# Reading a minibinder's interface with a lipoyl-binding domain

The surface this binder covers is a patch of short strands and loops, where two methionines and a leucine lie beside a stretch of alanine and glycine, bordered by polar side chains. It belongs to the target, a lipoyl-binding domain-containing protein from Rhodoblastus sphagnicola.

Target sequence: MAGAGDEVAPLAGSVQSVDVTLGQAVKAGDKIVTIEAMKMKTEVHAHGEGKVVAIAVKAGDSVDTGAVLLTLA

Starting minibinder, 76 residues: SDDDDDDDDDADVDALLRRMAKDPEFQRQYRITKRFYRENAAKQGGPAAAAAADAKFSKREFFKWYKKFLRRKARR

Backbone model:
């Protein structure tokens, strides 16, 4: 479920890495997750700002477009 | 263990692709993924690389990947 502060997957694929940790301060434009699809690595950049209060995925997870990756607060 | 991650490459595959190609969600995912593929190539090699990547990006190959992706998700 996506809400305020949620950062979501912009495309379907496998999570290659989570590039931030719980409690980390994030600004808009920071790289937060890397997703792989069809051997292509795509960097996900934060749209919001805040501290990472929840991480919903881990490397190896399959995610759809719109899946919540993490939450900033 | 291993799934049937390969098809028999028969008329059923082409029929499935033809049906899936009309699905709005498939079309959306295809366009999104193709755009990222082209943009990533452009970052590495500029407009020429982007054009080559765009020409190389196959709807049939995407469908094969997407079908496997959906099966992996459904396994839960």
């Amino acid at each position: 479920m996506a809400g305020a502060g949620d950062e979501v997957a912009p495309l379907a694929g496998s999570v290659q890495s989570v590039d931030v940790t719980l409690g980390q301060a994030v600004k808009a434009g920071d790289k937060i997750v890397t997703i792989e699809a069809m051997k292509m690595k795509t960097e996900v950049h934060a749209h919001g700002e805040g501290k990472v209060v929840a991480i919903a995925v881990k490397a190896g997870d399959s995610v759809d477009t719109g899946a919540v990756l993490l939450t900033l607060a | 263990s291993d799934d049937d991650d390969d098809d028999d490459d028969d008329a059923d595959v082409d029929a499935l692709l033809r049906r899936m190609a009309k699905d709005p969600e498939f079309q959306r995912q295809y366009r999104i993924t193709k755009r990222f593929y082209r943009e990533n190539a452009a970052k590495q090699g500029g407009p020429a690389a982007a054009a080559a990547a765009d020409a190389k990006f196959s709807k049939r190959e995407f469908f094969k990947w997407y079908k496997k992706f959906l099966r992996r998700k459904a396994r839960r």

All structures here are modeled, and every verdict on binding is a prediction drawn from them, not a measurement.

On binder helix 2, I32, F36 and Y37 cover the area around target L11 and M40, while Q29 and N40 supply hydrogen bonds. Binder F57, in a loop, joins F62 and W65 of helix 4 around target M38. Further along, F69 lies over target A12 and G13, and K73 pairs with target D64. Each design is made from the reference, the best sequence so far, and compared with it.

## F62L/F69W/K73E

What comes of resizing two aromatics and reversing a charge on helix 4? A large predicted loss, with no reliable placement of the binder. In the reference, F62 touches target M38, F69 covers target A12, G13, S62 and V63, and K73 forms a salt bridge with target D64. Glutamate could repel that aspartate, though any of the substitutions may contribute.

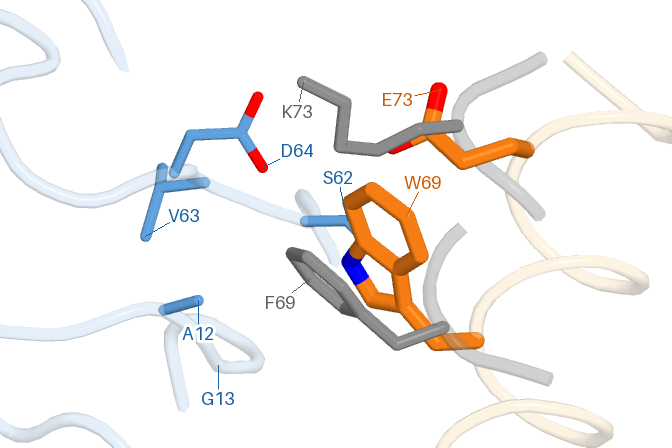
F69W and K73E near target A12, G13 and D64, with old side chains gray, new ones orange and target residues blue. Throughout, dashed lines are the polar contacts of just the one model drawn; a bond that most other predictions lack is treated as absent in the text.

## I32L/F62D/K73R

How do two conservative substitutions fare alongside a new acid? The design ranks far worse, and its pose is uncertain. Binder I32 normally rests on target L11 and T65. F62D is the likelier culprit, since it puts a charge where a ring meets the nonpolar target M38.

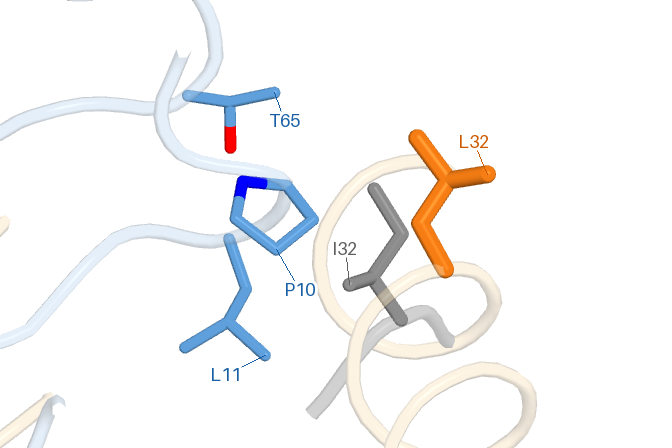
I32L beside target P10, L11 and T65.

## Q29R/E61L/W65L

What if helix 2 gains an arginine and helix 4 two leucines? Binding is predicted to be much worse, and no dependable complex emerges. In the reference, Q29 hydrogen-bonds to target T65 and W65 spans target G13, A37 and M38, a breadth that leucine probably cannot match.

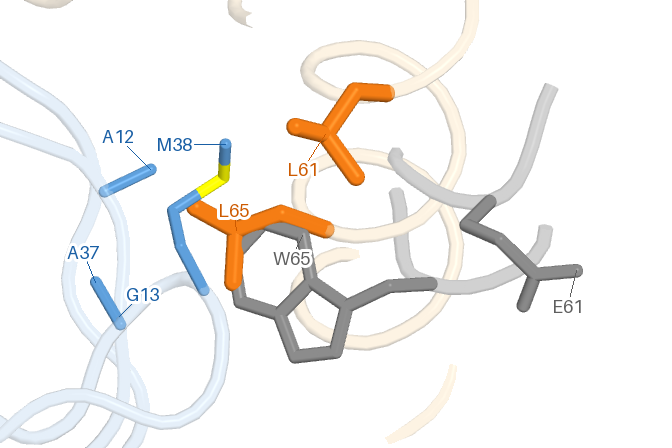
W65L and E61L near target G13, A37 and M38.

## Q29A/I32F/F36Q

Can a phenylalanine move one turn along helix 2? This combination is computed to be strongly unfavorable, leaving the pose unresolved. Alanine cannot keep Q29's hydrogen bond to target T65, and polar glutamine seems a poor replacement for F36 against target P10, L11, M40 and T42.

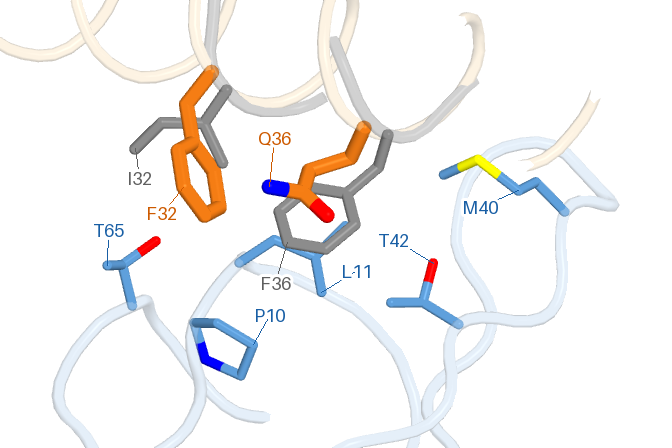
F36Q and I32F, laid onto the earlier pose, near target P10, L11, M40 and T65.

## E61R/F69A/R72K

What happens when helix 4 gains positive charge and sheds a ring? By the model, the design is far less likely to bind and has no settled position. Binder E61 and R72 only graze the target, so suspicion falls on F69A, which would uncover target A12 and G13.

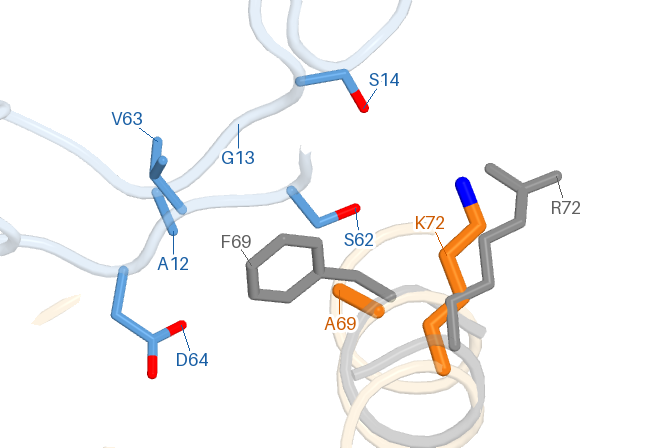
F69A and R72K by target A12, G13 and S62.

## T33M/F57L/W65T

How does a longer residue 33 combine with smaller ones at 57 and 65? The result is a large predicted loss, without a trustworthy pose. Binder T33 has only glancing contacts, whereas F57 and W65 both press on target M38; shrinking them plausibly opens the enclosure around it.

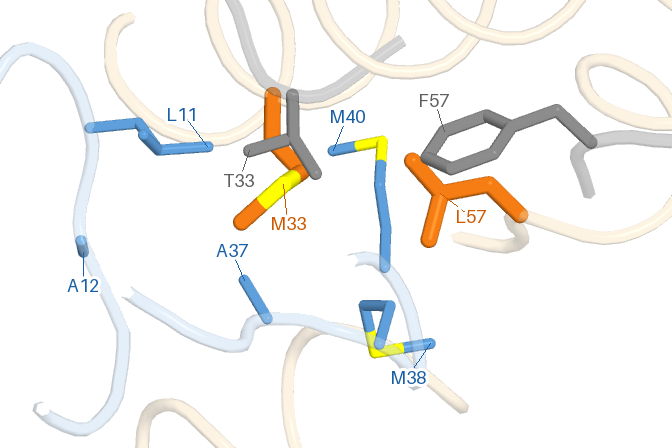
T33M and F57L near target L11, M38 and M40.

## E25K/F36Y/R76Q

What do a charge reversal, an added hydroxyl and a neutral final side chain bring? A large predicted gain, making this the new reference. Y36 keeps the ring's contacts with target P10, L11, M40 and T42. Where R76 has no steady partner, Q76 lies against target S62 and hydrogen-bonds to its backbone. K25 makes no lasting contact. The new bond is an attractive explanation, but no substitution is tested alone.

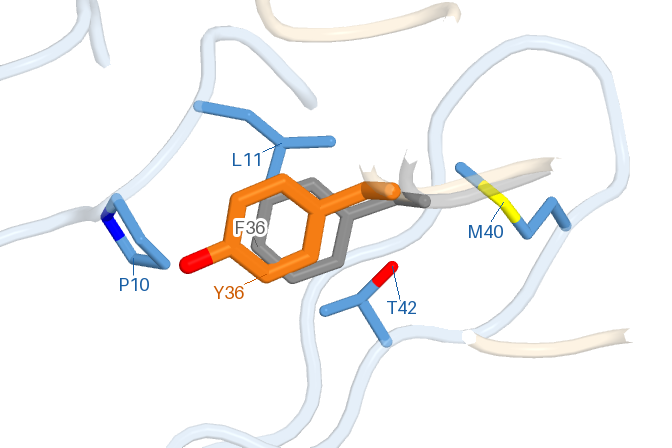
F36Y against target P10, L11, M40 and T42.

## Y37F/F69I/Q76H

Do nonpolar replacements and a terminal histidine suit this reference? The design ranks much worse and cannot be placed with confidence. The substitutions alter the partners of target M40, G13 and S62 at once. Branched isoleucine may fit the shallow surface at target G13 less well than a flat ring.

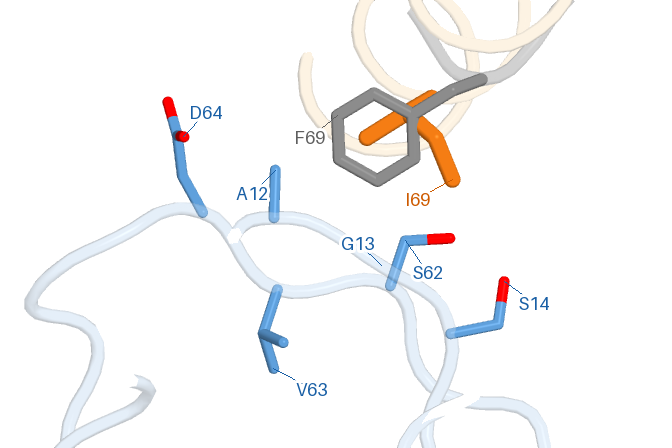
F69I over target A12, G13 and V63.

## F57M/F62M/F69M

Can methionine stand in for three phenylalanines? The design is predicted to bind far worse, with no clear docking arrangement. Two of the rings flank target M38 and the third covers target G13. Methionine is also hydrophobic, so shape and rigidity appear to matter.

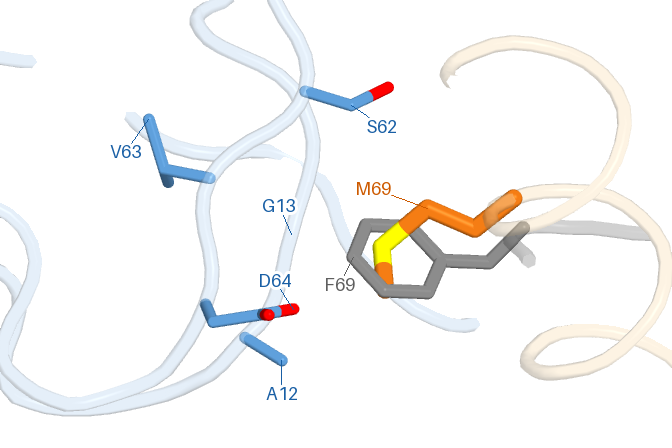
F69M near target A12, G13 and S62.

## E61V/F69N/R72V

What follows from two valines and an asparagine on helix 4? A large predicted loss and an undetermined pose. Asparagine offers little of F69's nonpolar face to target A12 and V63. The valines replace marginal contacts, but may also weaken the helix.

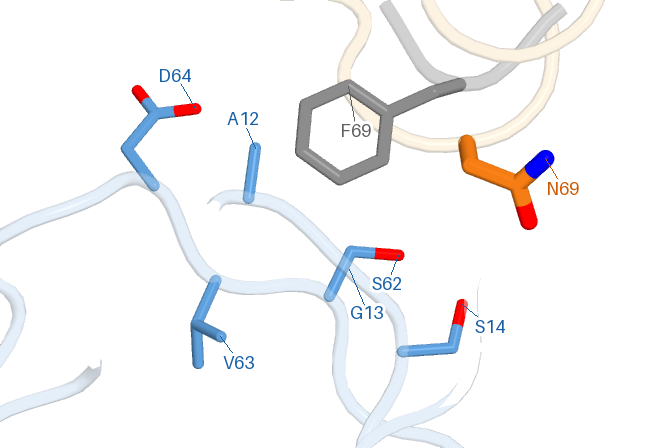
F69N beside target A12, G13 and V63.

## E61L/R72M/Q76H

How does a more hydrophobic rim fare with a terminal histidine? It ranks worse. L61 now packs against target M38 and M72 only brushes target S62, while H76 loses the backbone bond to that serine. Binder N40 also loses its bonds to target K41 and T42. The added packing apparently does not repay these losses.

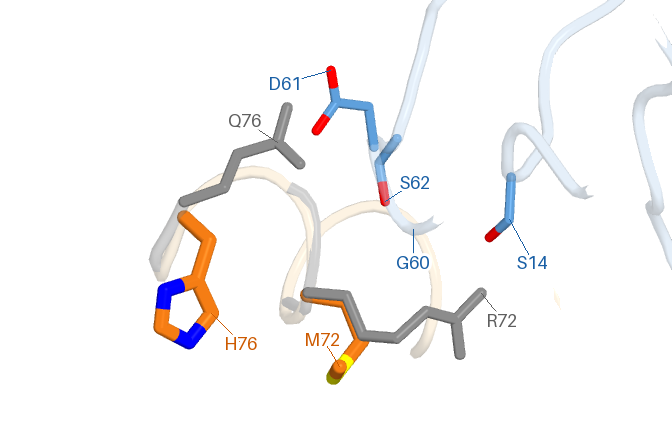
Q76H and R72M near target S14 and S62.

## Y36F/W65Y/F69R

What if two rings change type and another becomes arginine? Binding is far less likely, by the model, and no credible pose appears. F36 already fits in the starting design, which points toward the other substitutions: a smaller ring at target M38 and a charge over target A12 and G13.

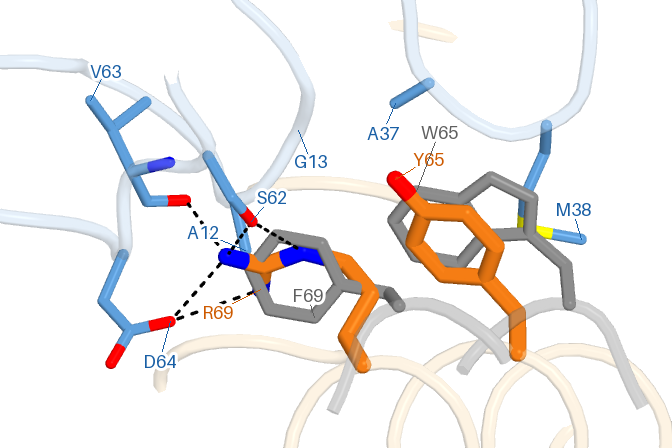
F69R and W65Y by target A12, G13 and M38.

## D2A/Q29H/Y36L

Does leucine serve at 36 when positions 2 and 29 also change? The set is computed to be highly unfavorable. H29 keeps the bond to target T65, and residue 2 stays out of contact. L36, however, retains only target L11, giving up P10, M40 and T42, and binder N40 loses its bond to target T42. The missing ring is the likely cause.

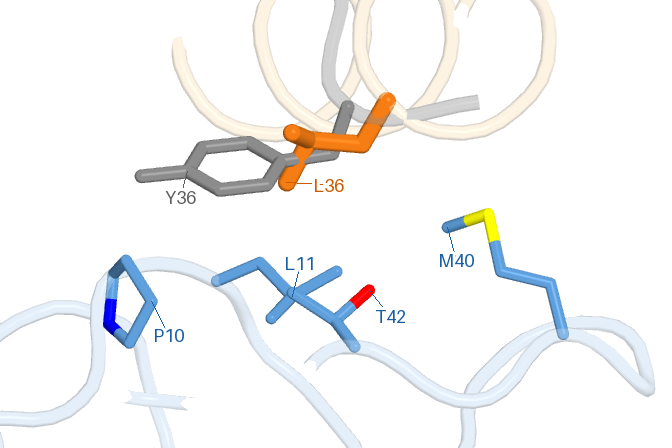
Y36L among target P10, L11, M40 and T42.

## K25S/Q29V/F62V

What do three shorter side chains do? The design ranks far worse, its placement in doubt. Valine can neither reproduce Q29's hydrogen bond to target T65 nor reach as far as F62 toward target M38, and either shortfall could matter.

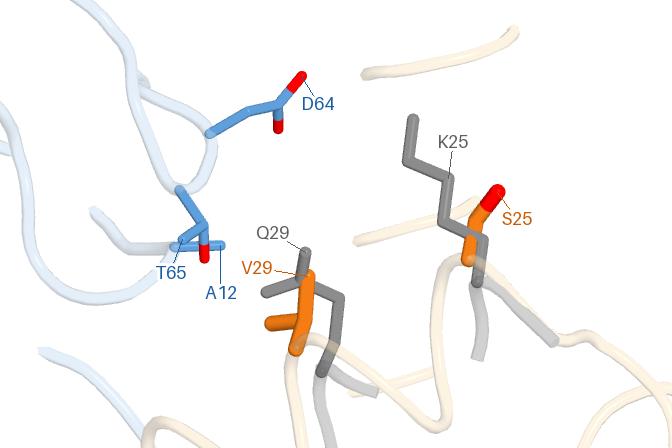
Q29V and K25S near target D64 and T65.

## Q29N/K56N/W65A

Where do two asparagines and an alanine lead? To a predicted loss. N29 hydrogen-bonds to target D64 and T65, binder F69 gains contact with target D64, and N56 has no steady partner. But A65 leaves target G13 and A37 and scarcely reaches M38, while binder N40 loses its hydrogen bonds and K73 its packing against target D64. The losses seem to outweigh the additions.

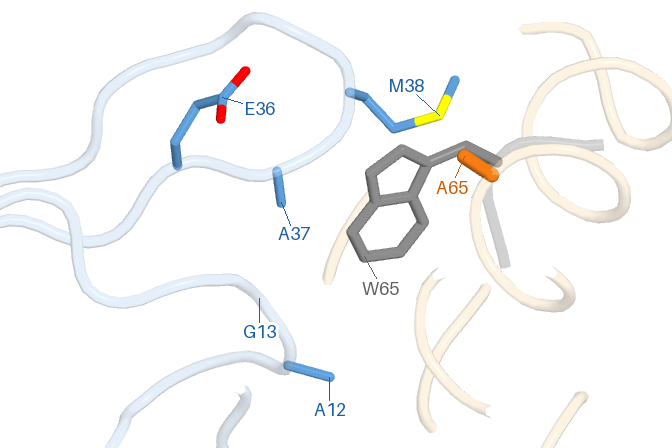
W65A beside target G13, A37 and M38.

## D9S/Q29D/G45A

How does an acid at 29 fare with two loop substitutions? The design is predicted to bind better and becomes the reference. D29 keeps the hydrogen bond to target T65 but sits near the like charge of target D64, and neither S9 nor A45 steadily touches the target. These contacts do not explain the gain. Binder K25 forms a salt bridge with target D64 in this design, which may offset the repulsion.

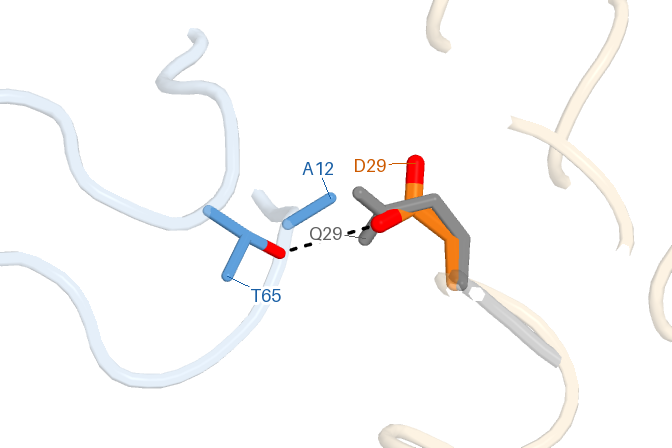
Q29D near target A12 and T65.

## D29F/Y37L/N40Q

What happens when three contact residues on helix 2 change together? The predicted loss is large. F29 lies against target D64 and T65, and L37 reaches target L11, M38 and T42 as well as M40. Yet the hydrogen bonds from binder positions 29 and 40 disappear, and Y36 leaves target M40 while bonding to the backbone of target E43. Wider contact seems a poor trade for the original polar anchors.

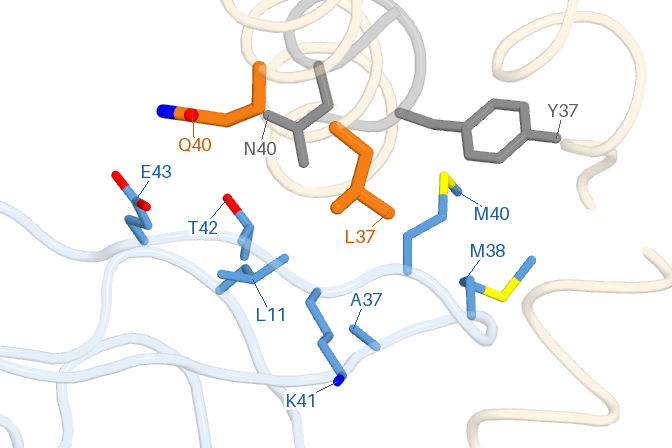
Y37L and N40Q near target M40, K41, T42 and E43.

## N40H/K43V/Q76N

Are polar side chains interchangeable at 40 and 76, with valine at 43? This design ranks worse. H40 still touches target M40 but lacks the bonds to target K41 and T42. N76 keeps the backbone bond to target S62 without the packing, and V43 makes no steady contact. Precise reach probably counts at both sites.

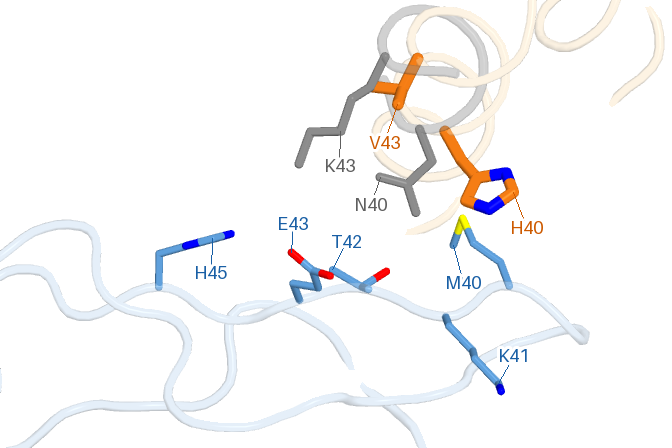
N40H and K43V by target M40, K41 and T42.

## N40S/F57W/K73L

What about serine, a larger ring and leucine in place of lysine? Together they are computed to be unfavorable. W57 still meets target M38, and S40 touches target M40 without asparagine's hydrogen bonds. L73 lies along target S62, V63 and D64 but cannot form the salt bridge. The lost polar interactions are the probable cost.

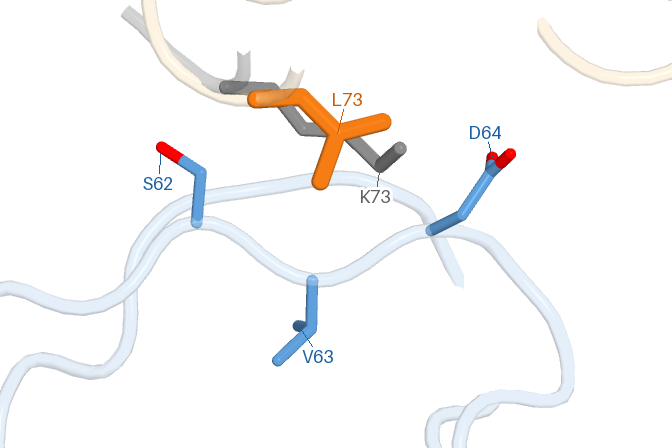
K73L against target S62, V63 and D64.

## What this target wants from a binder

The best design overall carries E25K/F36Y/R76Q and D9S/Q29D/G45A, and is predicted to bind far better than the start.

Final sequence: SDDDDDDDSDADVDALLRRMAKDPKFQRDYRITKRYYRENAAKQAGPAAAAAADAKFSKREFFKWYKKFLRRKARQ

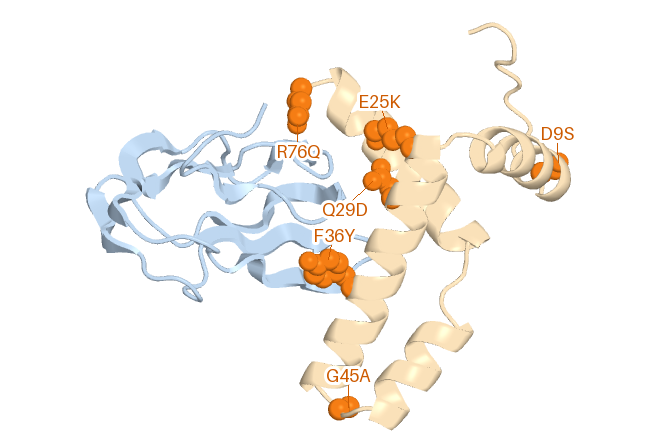
The final complex, with the target pale blue, the binder pale orange and side chains that differ from the start as orange spheres.

The predictions favor an aromatic center: tyrosine at binder position 36 over target P10, L11, M40 and T42, flanked by binder I32 and Y37; binder F57, F62 and W65 around target M38; and binder F69 over target A12 and G13. Every design that replaces F69 ranks far worse, although substitutions always come in groups, so each position's role remains an inference.

Around that center, they favor polar side chains of the right length: N40 for target T42 and the backbone of target K41, Q76 for the backbone of target S62, a hydrogen-bonding residue such as D29 for target T65, and lysines at 25 and 73 for target D64. They disfavor replacing the central rings with small, flexible or charged side chains, and trading the surrounding hydrogen bonds or salt bridges for extra hydrophobic contact.